Nanobody variants against an AbiV family protein

The target is an AbiV family abortive infection protein from Bacillales.

Target sequence: MDTKIVYRTDELENAIDYLEQAACYYVDSHSKHRFKWLMIALHGALYGFGVLAIKGSNASATVYKPINSKRLRGLREQVAKYHNESDERYIDMFIQPEHGKLLAIYDVLDKCQDESYMIRFVNSKVLVITEDQRTAIGKMIEFRNQFAHFKPSLYAITGDYNKDIVIPVIKVISELALESNNVMYYEVEQKDRVEKAFYKILKHE

Starting nanobody, with each chain numbered sequentially: QLQLVESGGGLVQAGGSMRLSCAASRNIPLNVMGWHRQAPGKQRELVAKILGGSIDYADSVKGRFTISRDNTKNTVYLQMNSLKVEDTAVYYCAAVSLRRFKEYWGQGTQVTVSS

Every structure and effect described here comes from computational prediction rather than measurement.

For binding to the target, is the R99L variant an upgrade or a downgrade? A large predicted downgrade. Arg99, in the binder's CDR3 loop, rests against target Glu179 and lies near the like-charged target Lys125. Leucine removes that possible repulsion, yet the variant cannot be placed reliably on the target. A long, positive side chain may suit the acidic neighbour better. The starting design remains the baseline.

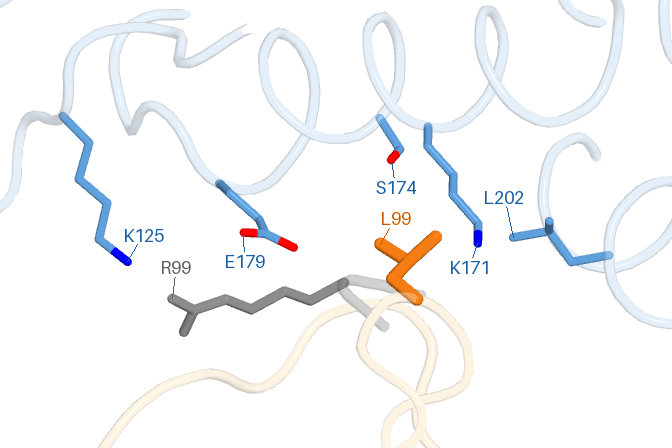
R99L is shown with the old side chain in gray, the new one in orange, and target Lys125, Lys171, Ser174, Glu179 and Leu202 in blue. Only one of the repeated predictions is pictured each time, with dashes for its possible hydrogen bonds; some don't hold up in repeat predictions, and the text doesn't count them.

Does binding drop with L51V+K102D? Yes, predicted binding drops steeply. The binder's Leu51, in CDR2, lies against target Glu195, Lys196 and Tyr199, while its Lys102, in CDR3, only grazes target Leu202. Valine shortens the first side chain and aspartate reverses the charge of the second. No dependable complex emerges, and this step alone cannot apportion the loss.

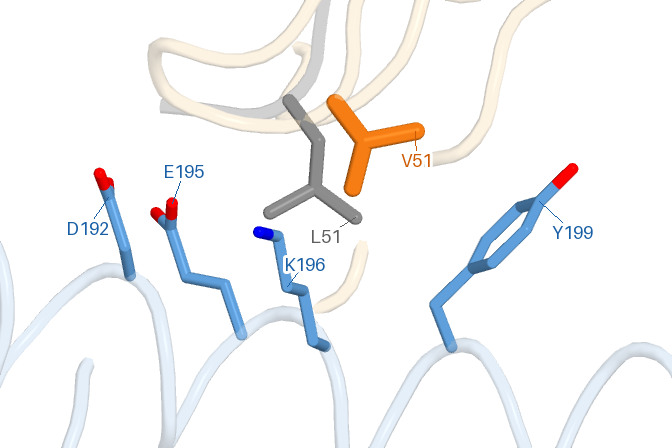
L51V is shown beside target Asp192, Glu195, Lys196 and Tyr199.

Does N31A+K49I impair binding? Yes, binding is predicted to suffer. In the baseline, CDR1's Asn31 hydrogen-bonds to target Glu195, and CDR2's Lys49 leans on target Tyr199. Alanine has no side-chain group for that bond, and isoleucine lacks lysine's reach and charge. Either could matter, but the variant's contacts are too uncertain to tell.

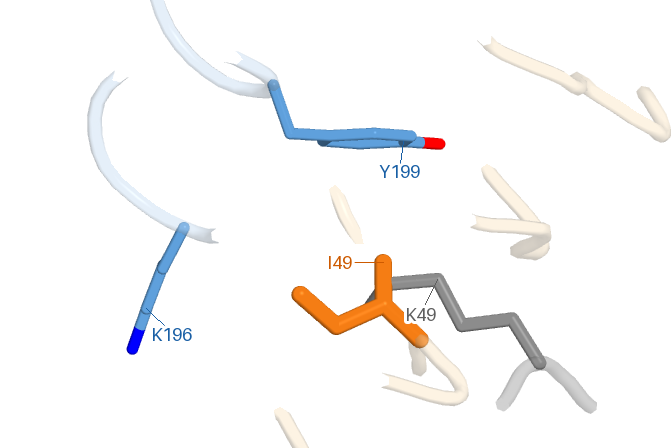
K49I is shown near target Lys196 and Tyr199.

How does R99S+F101Y bind compared with the baseline? It is expected to bind far more weakly. Phe101 of CDR3 nestles among target Ile167, Ile170, Lys171, Ile201 and Leu202, a largely hydrophobic pocket formed by helices. Burying tyrosine's hydroxyl there could be costly, and serine may not reach target Glu179 as Arg99 does. With both swaps together and no trustworthy placement, neither explanation is established.

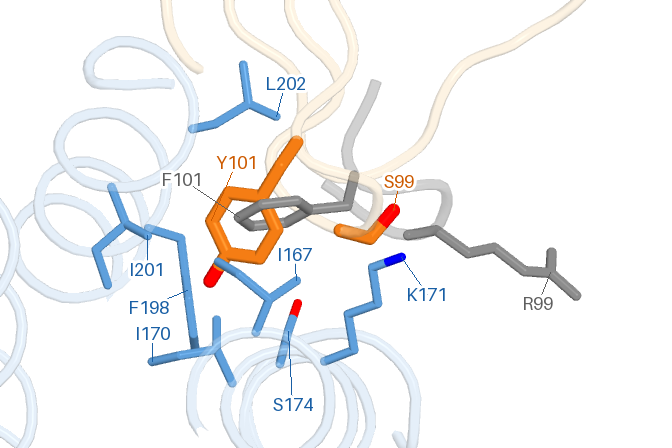
The R99S+F101Y variant is laid onto the baseline's pose, with target residues including Ile167, Ile170, Phe198, Ile201 and Leu202.

Is G53R+R99P predicted to bind more strongly? No, it appears to bind much more weakly. Gly53 of CDR2 makes a backbone hydrogen bond to target Asp192, which may depend on glycine's flexibility. Proline restricts the CDR3 backbone and removes the arginine beside target Glu179. Either loop might be distorted, though the variant's position is unresolved.

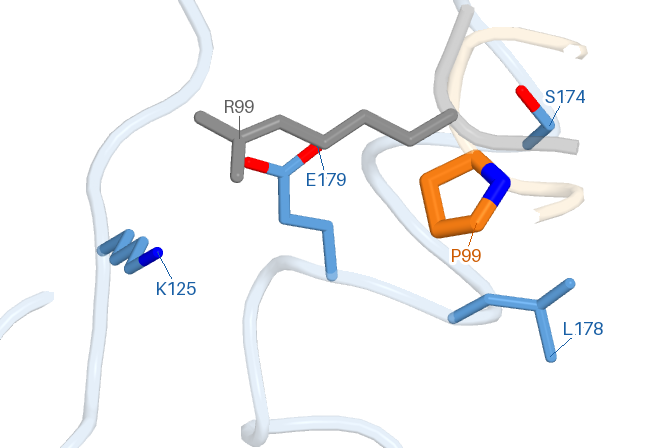
R99P is shown with target Lys125, Ser174, Leu178 and Glu179.

What is the predicted effect of L51H on binding? Negative. The binder's leucine offers a nonpolar surface to target Tyr199 and the carbon stems of target Glu195 and Lys196. Histidine is more polar and may match that surface less well, although its own contacts cannot be assigned.

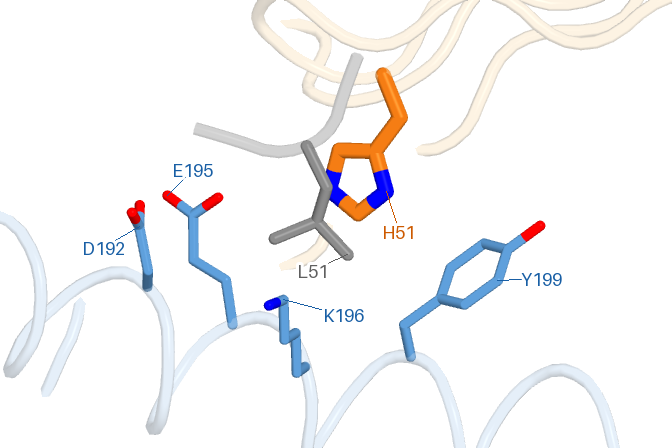
L51H is shown with target Asp192, Glu195, Lys196 and Tyr199.

Is L51V alone an upgrade or a downgrade for binding? A predicted downgrade. Valine is still hydrophobic but shorter, so it plausibly falls short of the target helix that leucine touches; no reliable structure confirms this. The loss is milder than with L51V+K102D, suggesting that K102D does additional harm in that pair.

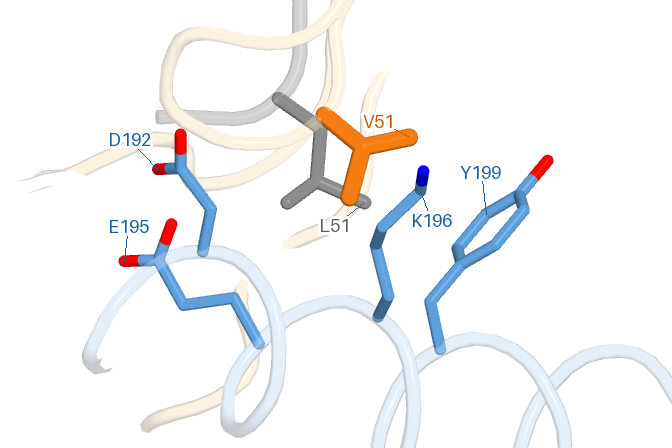
The single swap L51V is shown facing target Asp192, Glu195, Lys196 and Tyr199.

Does binding drop with N31E? No, predicted binding climbs, and this variant becomes the baseline. Binder Glu31 gives up asparagine's hydrogen bond to target Glu195 and simply lies against it, bringing negative charges together. That local chemistry does not explain the gain. Shifts in CDR3 may contribute: Leu98 trades target Leu178 for Tyr199, while Arg99 picks up target Leu178, though it also approaches the like-charged target Lys191.

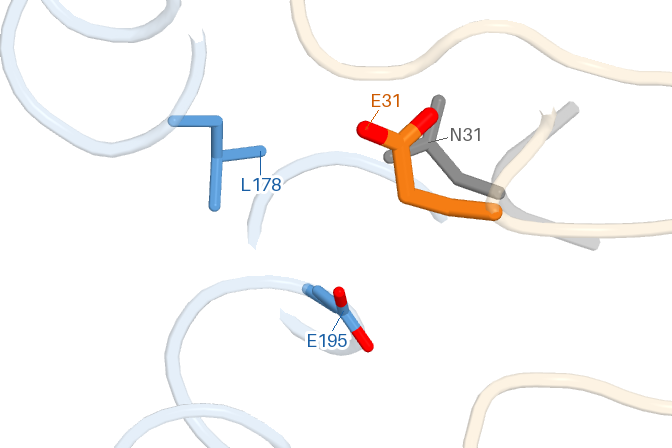
N31E is shown with target Leu178 and Glu195.

Does L51K impair binding of this new baseline? Yes, severely, according to the prediction. Lysine has ample length, but it brings a positive charge to a binder position that touches target Lys196. Repulsion or the cost of burying a charge could be responsible, although the modelled complex is too uncertain to show either.

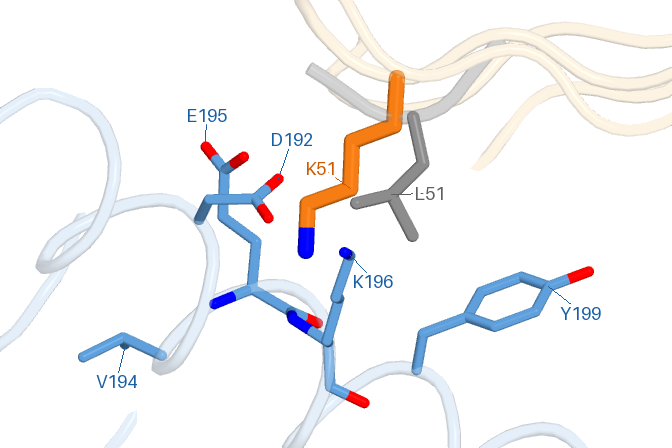
L51K is laid onto the baseline's pose beside target Asp192, Val194, Glu195, Lys196 and Tyr199.

How does V32K bind compared with the baseline? Its computed binding is far weaker. Val32 of CDR1 sits against target Tyr199, whereas the lysine variant finds no convincing fit. A compact, nonpolar side chain probably suits this spot beside the ring better than a long, charged one.

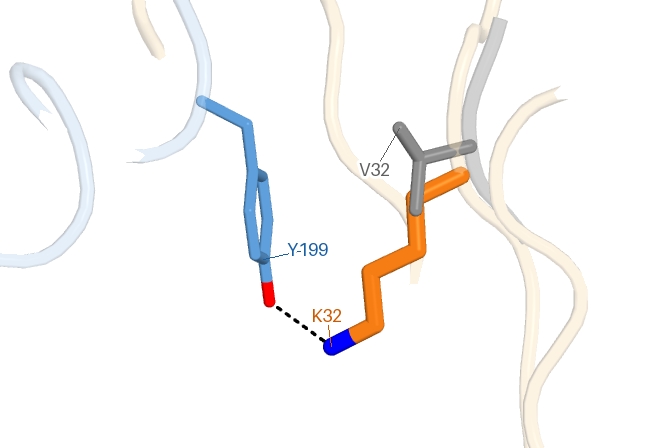
V32K is shown next to target Tyr199.

Is G53L+S54T predicted to bind more strongly? No, it appears to bind far more weakly. In the baseline's CDR2, Gly53 now only brushes target Asp192, and Ser54 hydrogen-bonds to target Lys196. Threonine keeps a hydroxyl, but both swaps add bulk and may crowd the loop. The new contacts are unclear, and neither swap is tested alone.

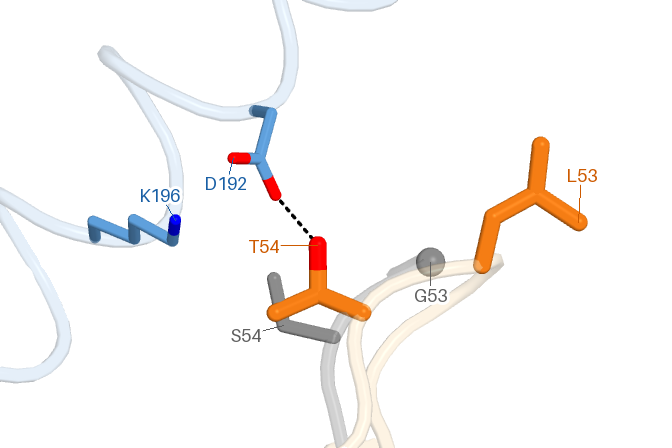
G53L+S54T is shown with target Asp192 and Lys196.

What is the predicted effect of V96A on binding? Positive, so the swap joins N31E in the baseline. Val96 of CDR3 presses against target Tyr199 and Leu202, whereas alanine only skims Leu202. Reduced contact does not itself explain a gain. Perhaps the smaller side chain lets the surrounding loops settle more comfortably against the helix.

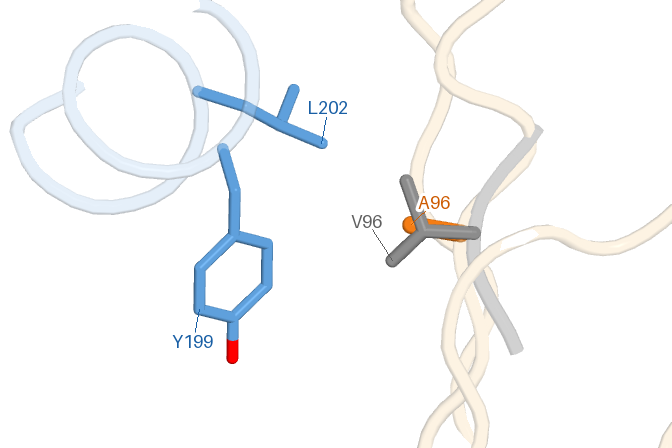
V96A is shown with target Tyr199 and Leu202.

Does E31N impair binding? Yes, predicted binding weakens, so the binder keeps Glu31. Asparagine restores the hydrogen bond to target Glu195. Binder Gly53 and Leu98 gain backbone hydrogen bonds to target Asp192 and Ser174, respectively, and binder Ala96 meets target Tyr199. However, CDR3's Arg99 loses target Leu178, and its Phe101 loses target Phe198. Those nonpolar contacts may be worth more than the added bonds.

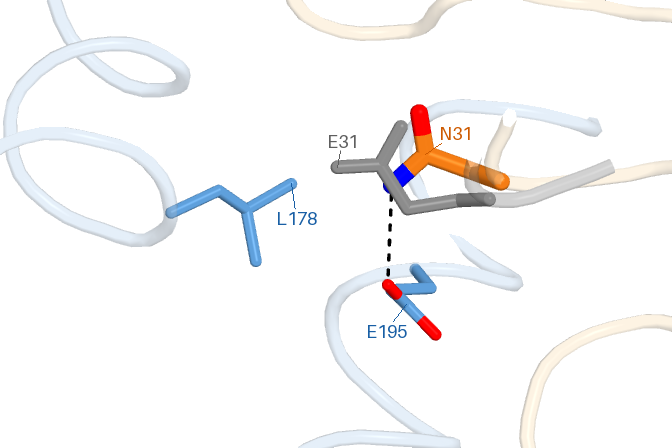
E31N is shown with target Leu178 and Glu195.

How does L51W+G52N bind compared with the baseline? It is predicted to bind more tightly, and both swaps are carried forward. Binder Trp51 keeps leucine's contacts with target Glu195, Lys196 and Tyr199 and adds a hydrogen bond to Glu195. Binder Asn52 also bonds to Glu195, where glycine had only faint contact with it and target Asp192. Binder Lys49 meanwhile leaves target Tyr199. A broad ring and hydrogen-bond donors seem well matched to this aromatic and acidic patch, though neither swap can be credited alone.

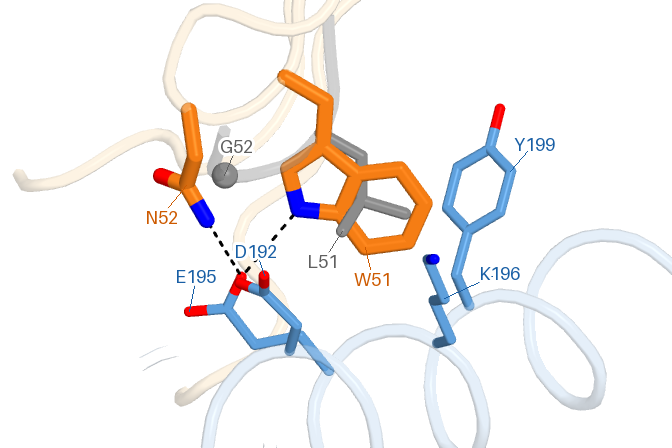
L51W+G52N is shown with target Asp192, Glu195, Lys196 and Tyr199.

Is W51H predicted to bind more strongly? No, it appears to bind much more weakly, and the baseline stands. Binder His51 still hydrogen-bonds to target Glu195 and touches target Lys196, but loses target Tyr199. Binder Lys49 and Ala96 contact that tyrosine instead, without making up the loss. The hydrogen bond alone therefore seems insufficient, and tryptophan's reach to the tyrosine probably matters.

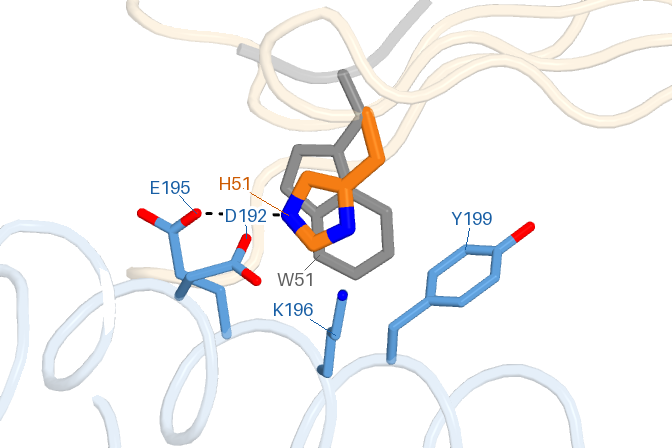
W51H is shown with target Asp192, Glu195, Lys196 and Tyr199.

The best design overall carries N31E+L51W+G52N+V96A. It is predicted to bind far better than the start, with moderate confidence in the modelled interface.

Final sequence: QLQLVESGGGLVQAGGSMRLSCAASRNIPLEVMGWHRQAPGKQRELVAKIWNGSIDYADSVKGRFTISRDNTKNTVYLQMNSLKVEDTAVYYCAAASLRRFKEYWGQGTQVTVSS

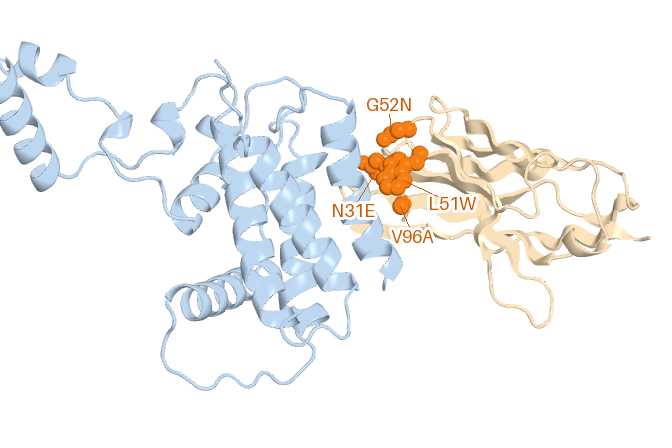
The final complex shows the target in pale blue and the binder in pale orange, with side chains that differ from the start as orange spheres.

The predictions favor a binder that covers the target's helical surface around Tyr199 with nonpolar side chains and offers hydrogen bonds to target Glu195. On the binder, that means a large aromatic Trp51 paired with a polar Asn52, supported by a compact Val32 and a hydrophobic Leu98. Binder Phe101 fills the neighbouring hydrophobic pocket, Arg99 stretches along target Leu178 and Glu179, and binder Glu103 forms a salt bridge with target Lys203. The roles of Leu98 and Glu103 rest on modelled contacts alone.

Elsewhere on the binder, the predictions prefer glutamate to asparagine at position 31, despite the nearby like charge, and alanine to valine at 96. They disfavor valine, histidine or lysine at 51, lysine at 32, and every tested variant that replaces Arg99. Added bulk at 53 and 54, tyrosine at 101 and aspartate at 102 also look risky, although that evidence comes only from paired swaps.